Interviewer: We have a nanobody and its target, the ribonuclease VapC from Alphaproteobacteria.

The target sequence is MIVIDTSAIMAILLDEPEADRCIAAIAGSDILLMSAGTLAETLIVADRRAVGTEAATLIDGLGVEVVPVTPEDARRVAAAYTQWGKGLHPAALNFGDCFGYALARERDCPLLFIGEDFARTDIVSAA

The starting nanobody is EVQLVESGGGLVQAGGSLRLSCVASGITISGHLMAWYRQPPGNERDWVATISDKNTYYADSVKGRFTVSRDNAKNTLYLQMNSLEPEDTATYYCWDFRSLIWGQGTLVTVSS

Folding the sequences together gives this model.
Amino acid sequence: MIVIDTSAIMAILLDEPEADRCIAAIAGSDILLMSAGTLAETLIVADRRAVGTEAATLIDGLGVEVVPVTPEDARRVAAAYTQWGKGLHPAALNFGDCFGYALARERDCPLLFIGEDFARTDIVSAA
Amino acid sequence: EVQLVESGGGLVQAGGSLRLSCVASGITISGHLMAWYRQPPGNERDWVATISDKNTYYADSVKGRFTVSRDNAKNTLYLQMNSLEPEDTATYYCWDFRSLIWGQGTLVTVSS
Repeated sequence: MIVIDTSAIMAILLDEPEADRCIAAIAGSDILLMSAGTLAETLIVADRRAVGTEAATLIDGLGVEVVPVTPEDARRVAAAYTQWGKGLHPAALNFGDCFGYALARERDCPLLFIGEDFARTDIVSAA
Repeated sequence: EVQLVESGGGLVQAGGSLRLSCVASGITISGHLMAWYRQPPGNERDWVATISDKNTYYADSVKGRFTVSRDNAKNTLYLQMNSLEPEDTATYYCWDFRSLIWGQGTLVTVSS
């Protein structure tokens, strides 16, 4: 079981150096999760990069379980930002990052991400 | 050059079965995340099924009727389609997530 961050999807879509590592982690997992907040962020970011249709196609084909954002989940997202957020901690998580972080912590599972922000938190990397 | 070539499509009566094949060349599909999509006439491409090393995943509309599999020795992806319905009429494509390559498609027509 892993939670997928926007950065992993974008790495695949843009054929970044980390793309193979992201594919391998996804292929090796039994259950794939994505917060609805992360899905929204991913589609917006991909659209701005002119790969929005490709992003929708890829995400559909992964068969991810999209987890709704409840009021309780929103409180967990806010708590994550208070702990690790930009201007508050060197990890400097932004608003969107906190959805993936909070879900991965709540489900006690690794997060699939690229970059150094999440690496400066207590989250377990799926790659 | 990476190529995916689908085959096995055709005309079949409702309730019938077909097995589609997707032969890969220029890549080795072992360890890849791969999928089947379909495009009904006049519609957008819809996801059907995905296979990883550990698991298979299916769209709700095909669960229990379709089975995705692969033979790594033959470098081939399969889609077994049972209990076919007219709504399954589409061009079926295979997809490799690593190379982001589509096959050329194979037409399945399900008559009532």

How does it sit?

Designer: Every structure and binding effect here is computed, not measured. Numbering runs sequentially along each chain, without an antibody scheme. The nanobody's framework residues Tyr37, Trp47 and Trp102 cover a target helix around Thr57, Asp60 and Gly61. CDR2 hydrogen-bonds to the target backbone at Ala27, Ser29, Asp30 and Gly61. In CDR3, Phe97 lies against the target's Leu58, Gly61 and Leu62, and Arg98 forms a salt bridge with its Asp20.

Interviewer: What does F97D do in CDR3?

Designer: It ranks worse than the start. The phenyl ring covered the target's Leu58, Gly61 and Leu62, whereas the mutant cannot be placed reliably. A short, charged side chain probably suits that greasy patch poorly.

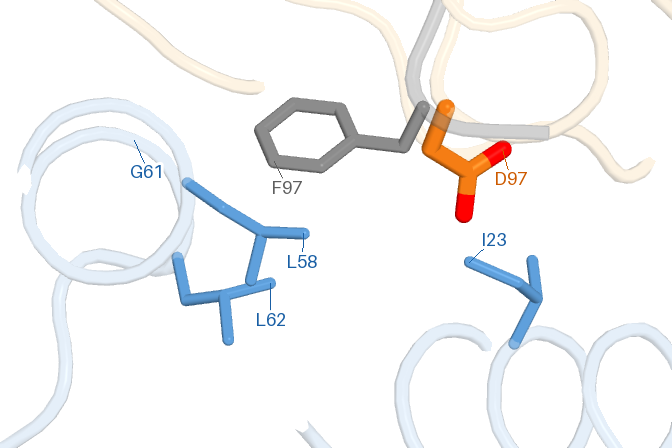
F97D overlaid on the earlier pose near target Leu58, Gly61 and Leu62, with the old side chain gray, the new one orange and target residues blue. These views use one predicted model apiece and draw its polar contacts as dashes; the text follows the consensus of the predictions, so the two can differ.

Interviewer: And F97Y, which keeps the ring?

Designer: Predicted affinity falls, and the pose becomes uncertain. Tyrosine adds only a hydroxyl, but that group may lack room or a polar partner among the target's leucines.

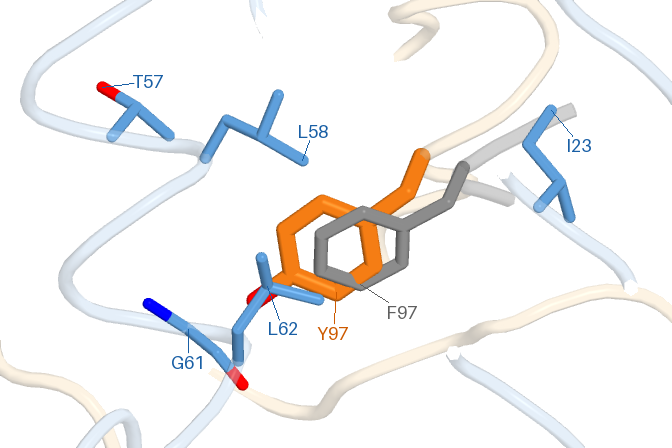
F97Y beside target Ile23, Leu58 and Leu62.

Interviewer: What about F97S?

Designer: That is a predicted loss, with no dependable pose. Serine is small and polar, so it would presumably leave the target's Leu58 and Leu62 uncovered. The starting design stays.

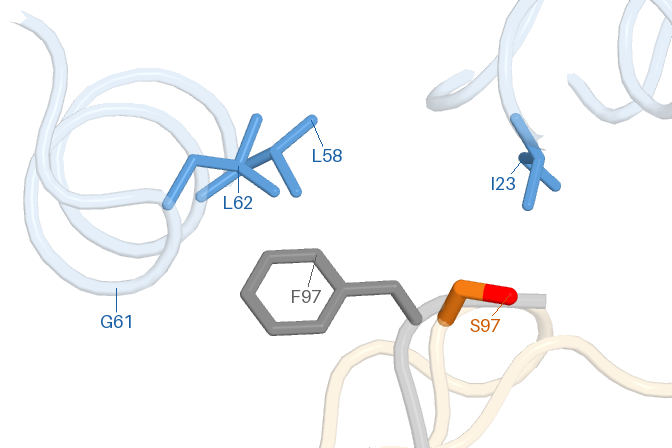
F97S with target Leu58, Gly61 and Leu62.

Interviewer: How does S52N fare in CDR2?

Designer: It is predicted to weaken binding. Ser52 rests against the target's Ala27 and hydrogen-bonds to its backbone. The mutant's placement is unclear, but asparagine may be too big for so close an approach.

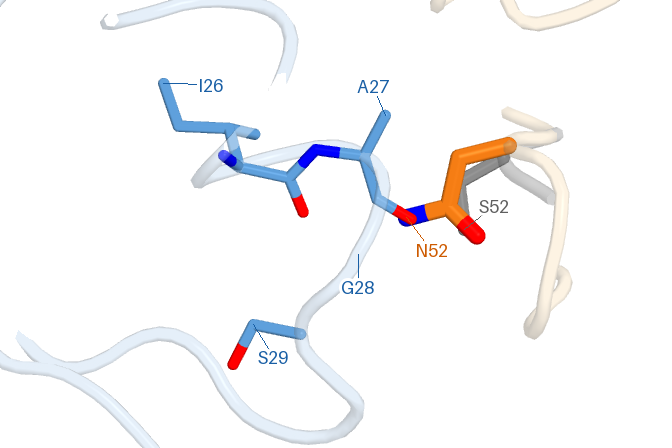
S52N laid onto the earlier pose near target Ala27, Gly28 and Ser29.

Interviewer: And S52L?

Designer: It ranks worse, again without a trustworthy pose. Leucine cannot make serine's hydrogen bond to the target's Ala27, and it adds bulk. With both a polar and a nonpolar enlargement losing, I suspect crowding.

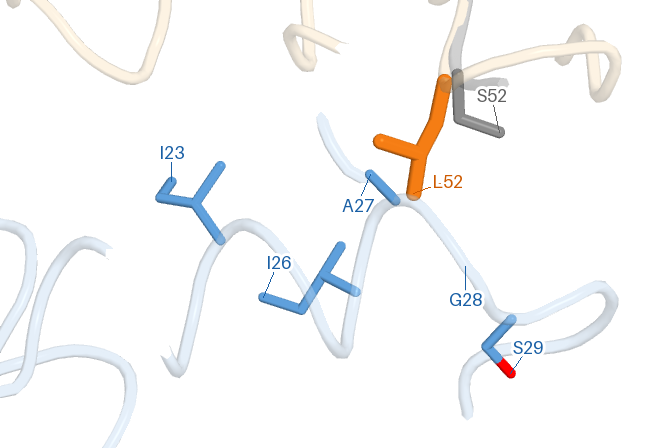
S52L laid onto the earlier pose near target Ile26, Ala27 and Ser29.

Interviewer: What happens with T50Y, also in CDR2?

Designer: It is predicted to destabilize the complex. Thr50 sits against the target's Gly61 and hydrogen-bonds to its backbone. Glycine lets a partner come very close, and tyrosine probably cannot fit the same space, though the mutant's pose is too doubtful to confirm that.

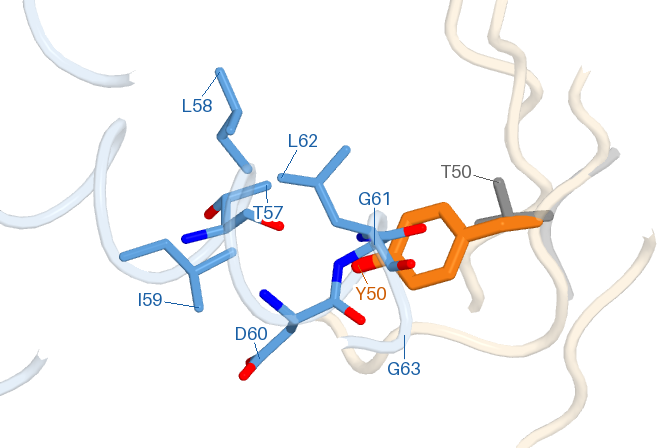
T50Y overlaid on the earlier pose around target Asp60, Gly61 and Leu62.

Interviewer: What does S52A give?

Designer: A large predicted gain, making it the best design so far. Ala52 gives up the hydrogen bond but still touches the target's Ala27. Elsewhere, the nanobody's Trp47 gains a hydrogen bond to the target's Gly61 backbone, and Trp95 settles against target Thr57 and Leu58, while Lys54 leaves target Gly28. I infer that small size matters more here than the hydroxyl, letting the surfaces fit together better.

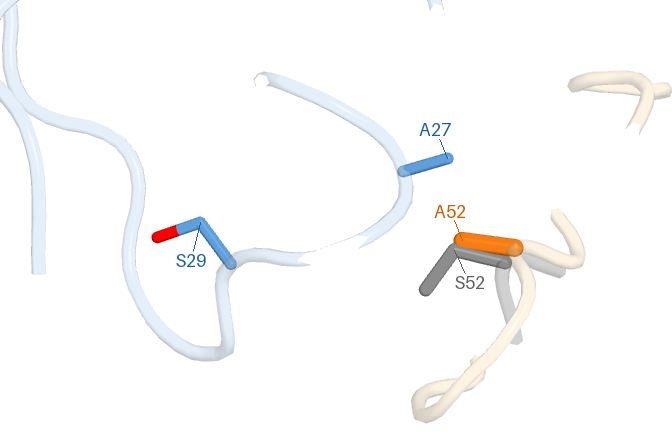
S52A beside target Ala27 and Ser29.

Interviewer: With Ala52 carried forward, what about L100R in CDR3?

Designer: Predicted affinity falls sharply. Leu100 makes a hydrophobic contact with the target's Leu13, and the arginine mutant has no reliable placement. A long, charged side chain is probably a poor partner for that leucine.

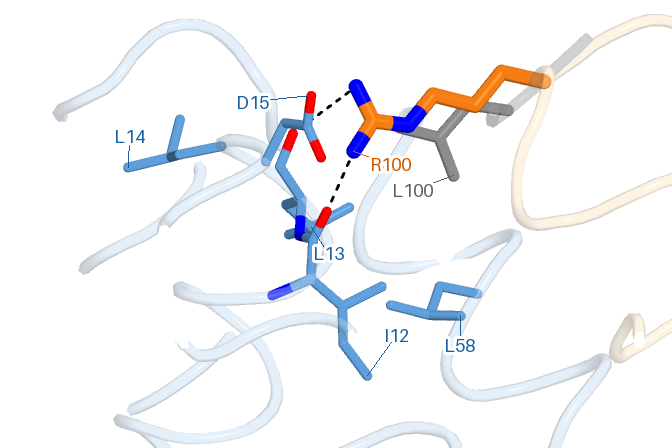
L100R near target Ile12, Leu13 and Asp15.

Interviewer: And Y57N, in the nanobody's CDR2?

Designer: It ranks better, so Asn57 joins Ala52 in the best design so far. Tyr57 hydrogen-bonded to the target's Ser29 backbone, while asparagine only grazes target Leu62. The nanobody's Trp47 also loses its hydrogen bond to target Gly61 and its contact with Gly63. These contacts don't explain the improvement.

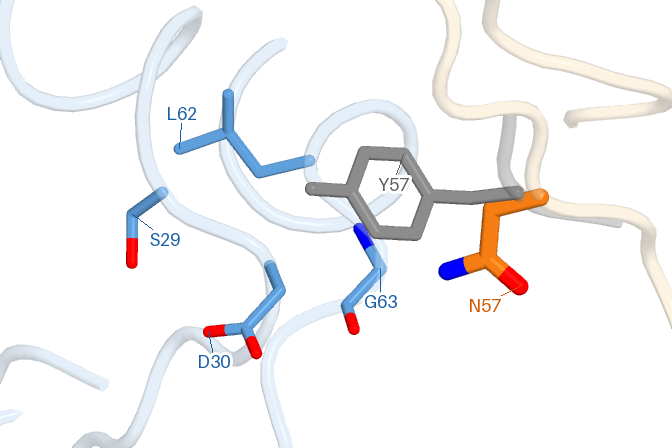
Y57N with target Ser29, Asp30 and Leu62.

Interviewer: How does R98S in CDR3 compare with that design?

Designer: It is a large predicted loss. Arg98 by now forms salt bridges with the target's Asp15 and Asp20 and lies along Ala19 and Ile23. Serine merely brushes Ile23. The nanobody's Leu100 also leaves target Leu13, although Trp47 regains target Gly63. Losing the charge pairing is a likely cause.

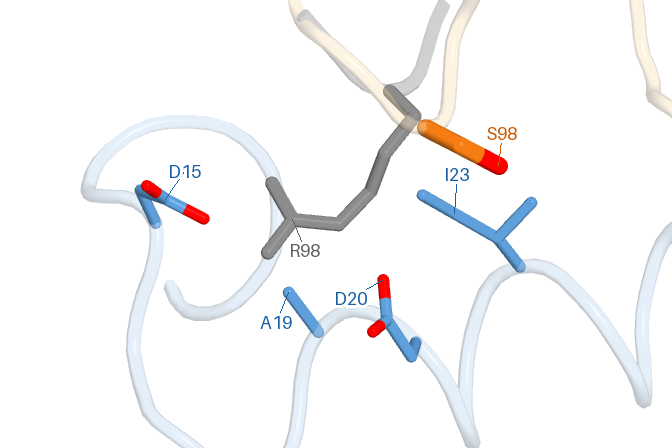
R98S among target Asp15, Asp20 and Ile23.

Interviewer: What does F97D do now, alongside Ala52 and Asn57?

Designer: It ranks far worse. Phe97 still covers the target's Leu58, Gly61 and Leu62, and aspartate again leaves the pose unresolved. The CDR2 mutations apparently do nothing to make a charge acceptable on that patch.

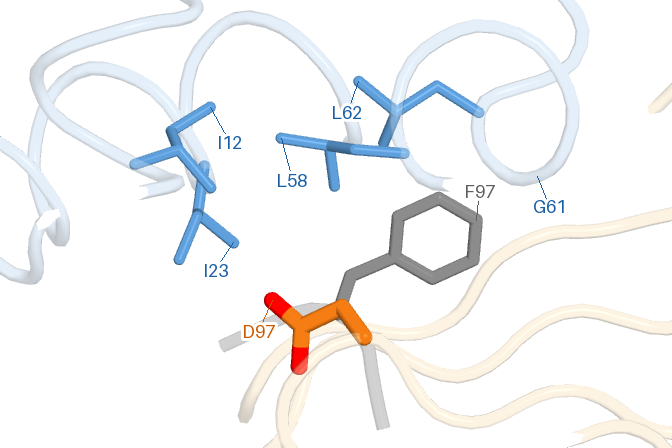
F97D near target Ile23, Leu58 and Leu62.

Interviewer: And L100Y?

Designer: It is predicted to weaken binding greatly. Where leucine touched the target's Leu13, tyrosine contacts both Ile12 and Leu13 and hydrogen-bonds to their backbones. But the nanobody's Trp95 and Trp102 come away from target Thr57, and Arg98 loses its salt bridge to target Asp15. The larger side chain seems to make its own contacts at its neighbors' expense.

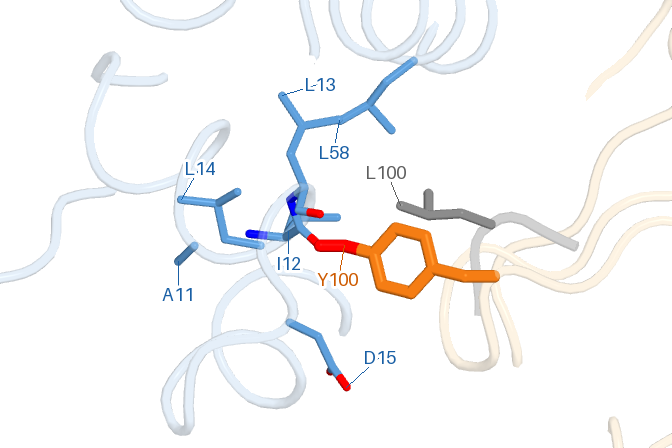
L100Y beside target Ile12, Leu13 and Asp15.

Interviewer: What about R98N?

Designer: Predicted affinity falls steeply. Asparagine is neutral and shorter than arginine, so the salt bridges give way to glancing contact with the target's Asp20 and Ile23. The nanobody's Trp95 loses target Thr57 and Leu58, and Leu100 loses target Leu13. Polarity alone does not appear to hold CDR3 in place.

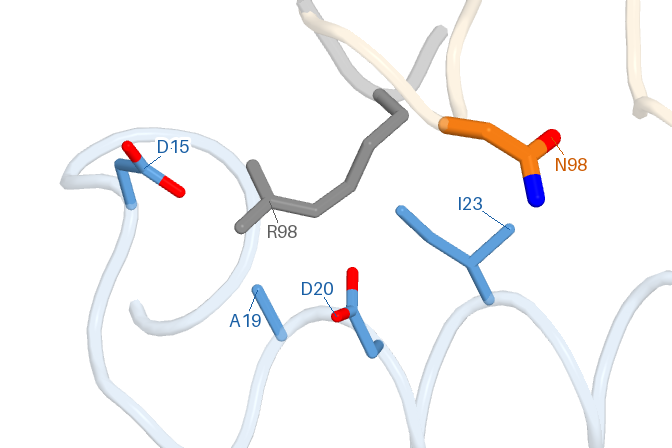
R98N with target Asp15, Asp20 and Ile23.

Interviewer: How does R98F fare?

Designer: It ranks far worse, and its position on the target is uncertain. A ring could in principle cover the target's Ala19 and Ile23, but it offers no countercharge to Asp15 or Asp20.

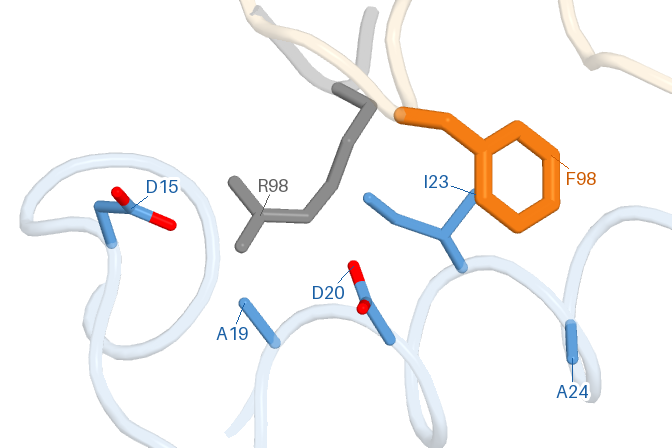
R98F near target Asp15, Ala19, Asp20 and Ile23.

Interviewer: And R98I?

Designer: It is predicted to destabilize the complex severely, and no credible pose emerges. Isoleucine cannot pair with the target's aspartates either. Each of these replacements removes the positive charge, which suggests that this pose depends on it. Arg98 stays.

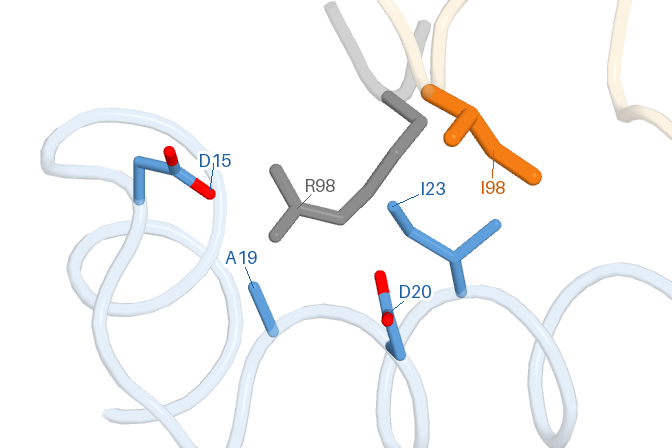
R98I beside target Asp15, Asp20 and Ile23.

Interviewer: What happens with L33A in CDR1?

Designer: A large predicted loss. Leu33 only skims the target's Ile26 and Leu62, yet the alanine mutant cannot be docked with any certainty. Such light contacts hardly explain it, though a short side chain may leave a gap.

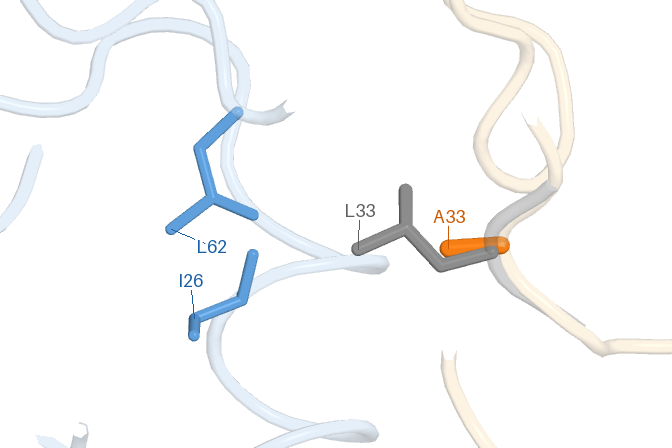
L33A overlaid on the earlier pose with target Ile26 and Leu62.

Interviewer: And L33R?

Designer: It is predicted to strengthen binding and is kept. In place of leucine's light touch, arginine lies against the target's Leu32 and Leu62 and hydrogen-bonds to the backbones of Ser29, Asp30 and Leu62. The pose shifts: the nanobody's Ala35 and Tyr37 press against target Gly61, and Trp47 hydrogen-bonds to the target's Asp60 backbone. Meanwhile Ala52 leaves target Ala27, Asn55 loses its bond to target Ser29, and Trp95 leaves target Thr57. Arginine's reach and hydrogen-bond donors probably suit the exposed backbone here.

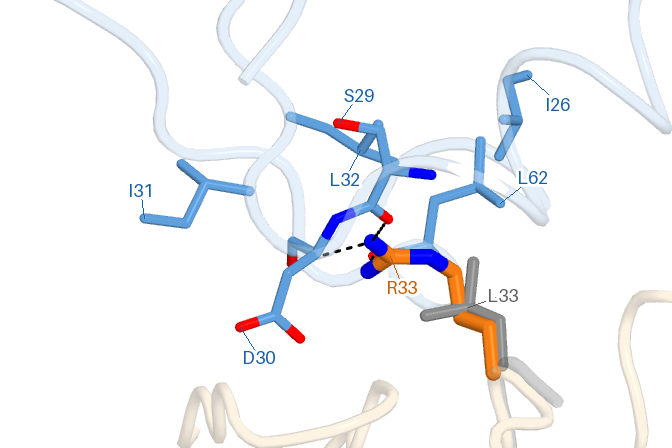
L33R, with the old binder laid onto the new pose, near target Ser29, Asp30, Leu32 and Leu62.

Interviewer: Which design is best overall?

Designer: The one carrying L33R+S52A+Y57N. It ranks far better than the start, and its interface is predicted with confidence.

Its sequence is EVQLVESGGGLVQAGGSLRLSCVASGITISGHRMAWYRQPPGNERDWVATIADKNTNYADSVKGRFTVSRDNAKNTLYLQMNSLEPEDTATYYCWDFRSLIWGQGTLVTVSS

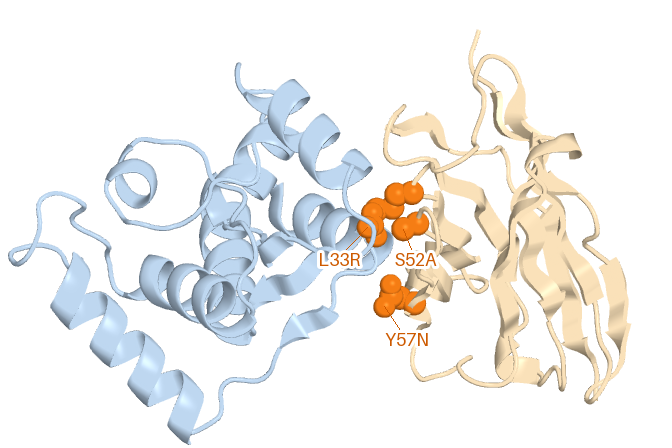
The final complex, with the target pale blue, the binder pale orange and the side chains that differ from the start as orange spheres.

Interviewer: What does this target want from a binder?

Designer: The predictions favor hydrophobic cover for its helices and hydrogen bonds to its exposed backbone. The nanobody's Phe97 supplies the cover, finally contacting target Ile12, Ile23, Ile26, Leu58 and Leu62. Tyr37, Trp47, Thr50, Trp95 and Trp102 surround the target stretch from Thr57 to Gly63, although only Thr50 among them is tested. Arg33 reaches the target backbone at Ser29, Asp30 and Leu62, and CDR2 residues 53 to 55 bond to target Asp30 through their own backbone.

They also favor alanine at nanobody position 52 and, for unclear reasons, asparagine over tyrosine at 57. Arg98 and Leu100 outrank every replacement tried, but neither appears among the final contacts, so their importance after the shift is uncertain. The changes to avoid are polar groups at 97, added bulk at 50, 52 or 100, a shortened side chain at 33 and, at least in the earlier pose, loss of the positive charge at 98.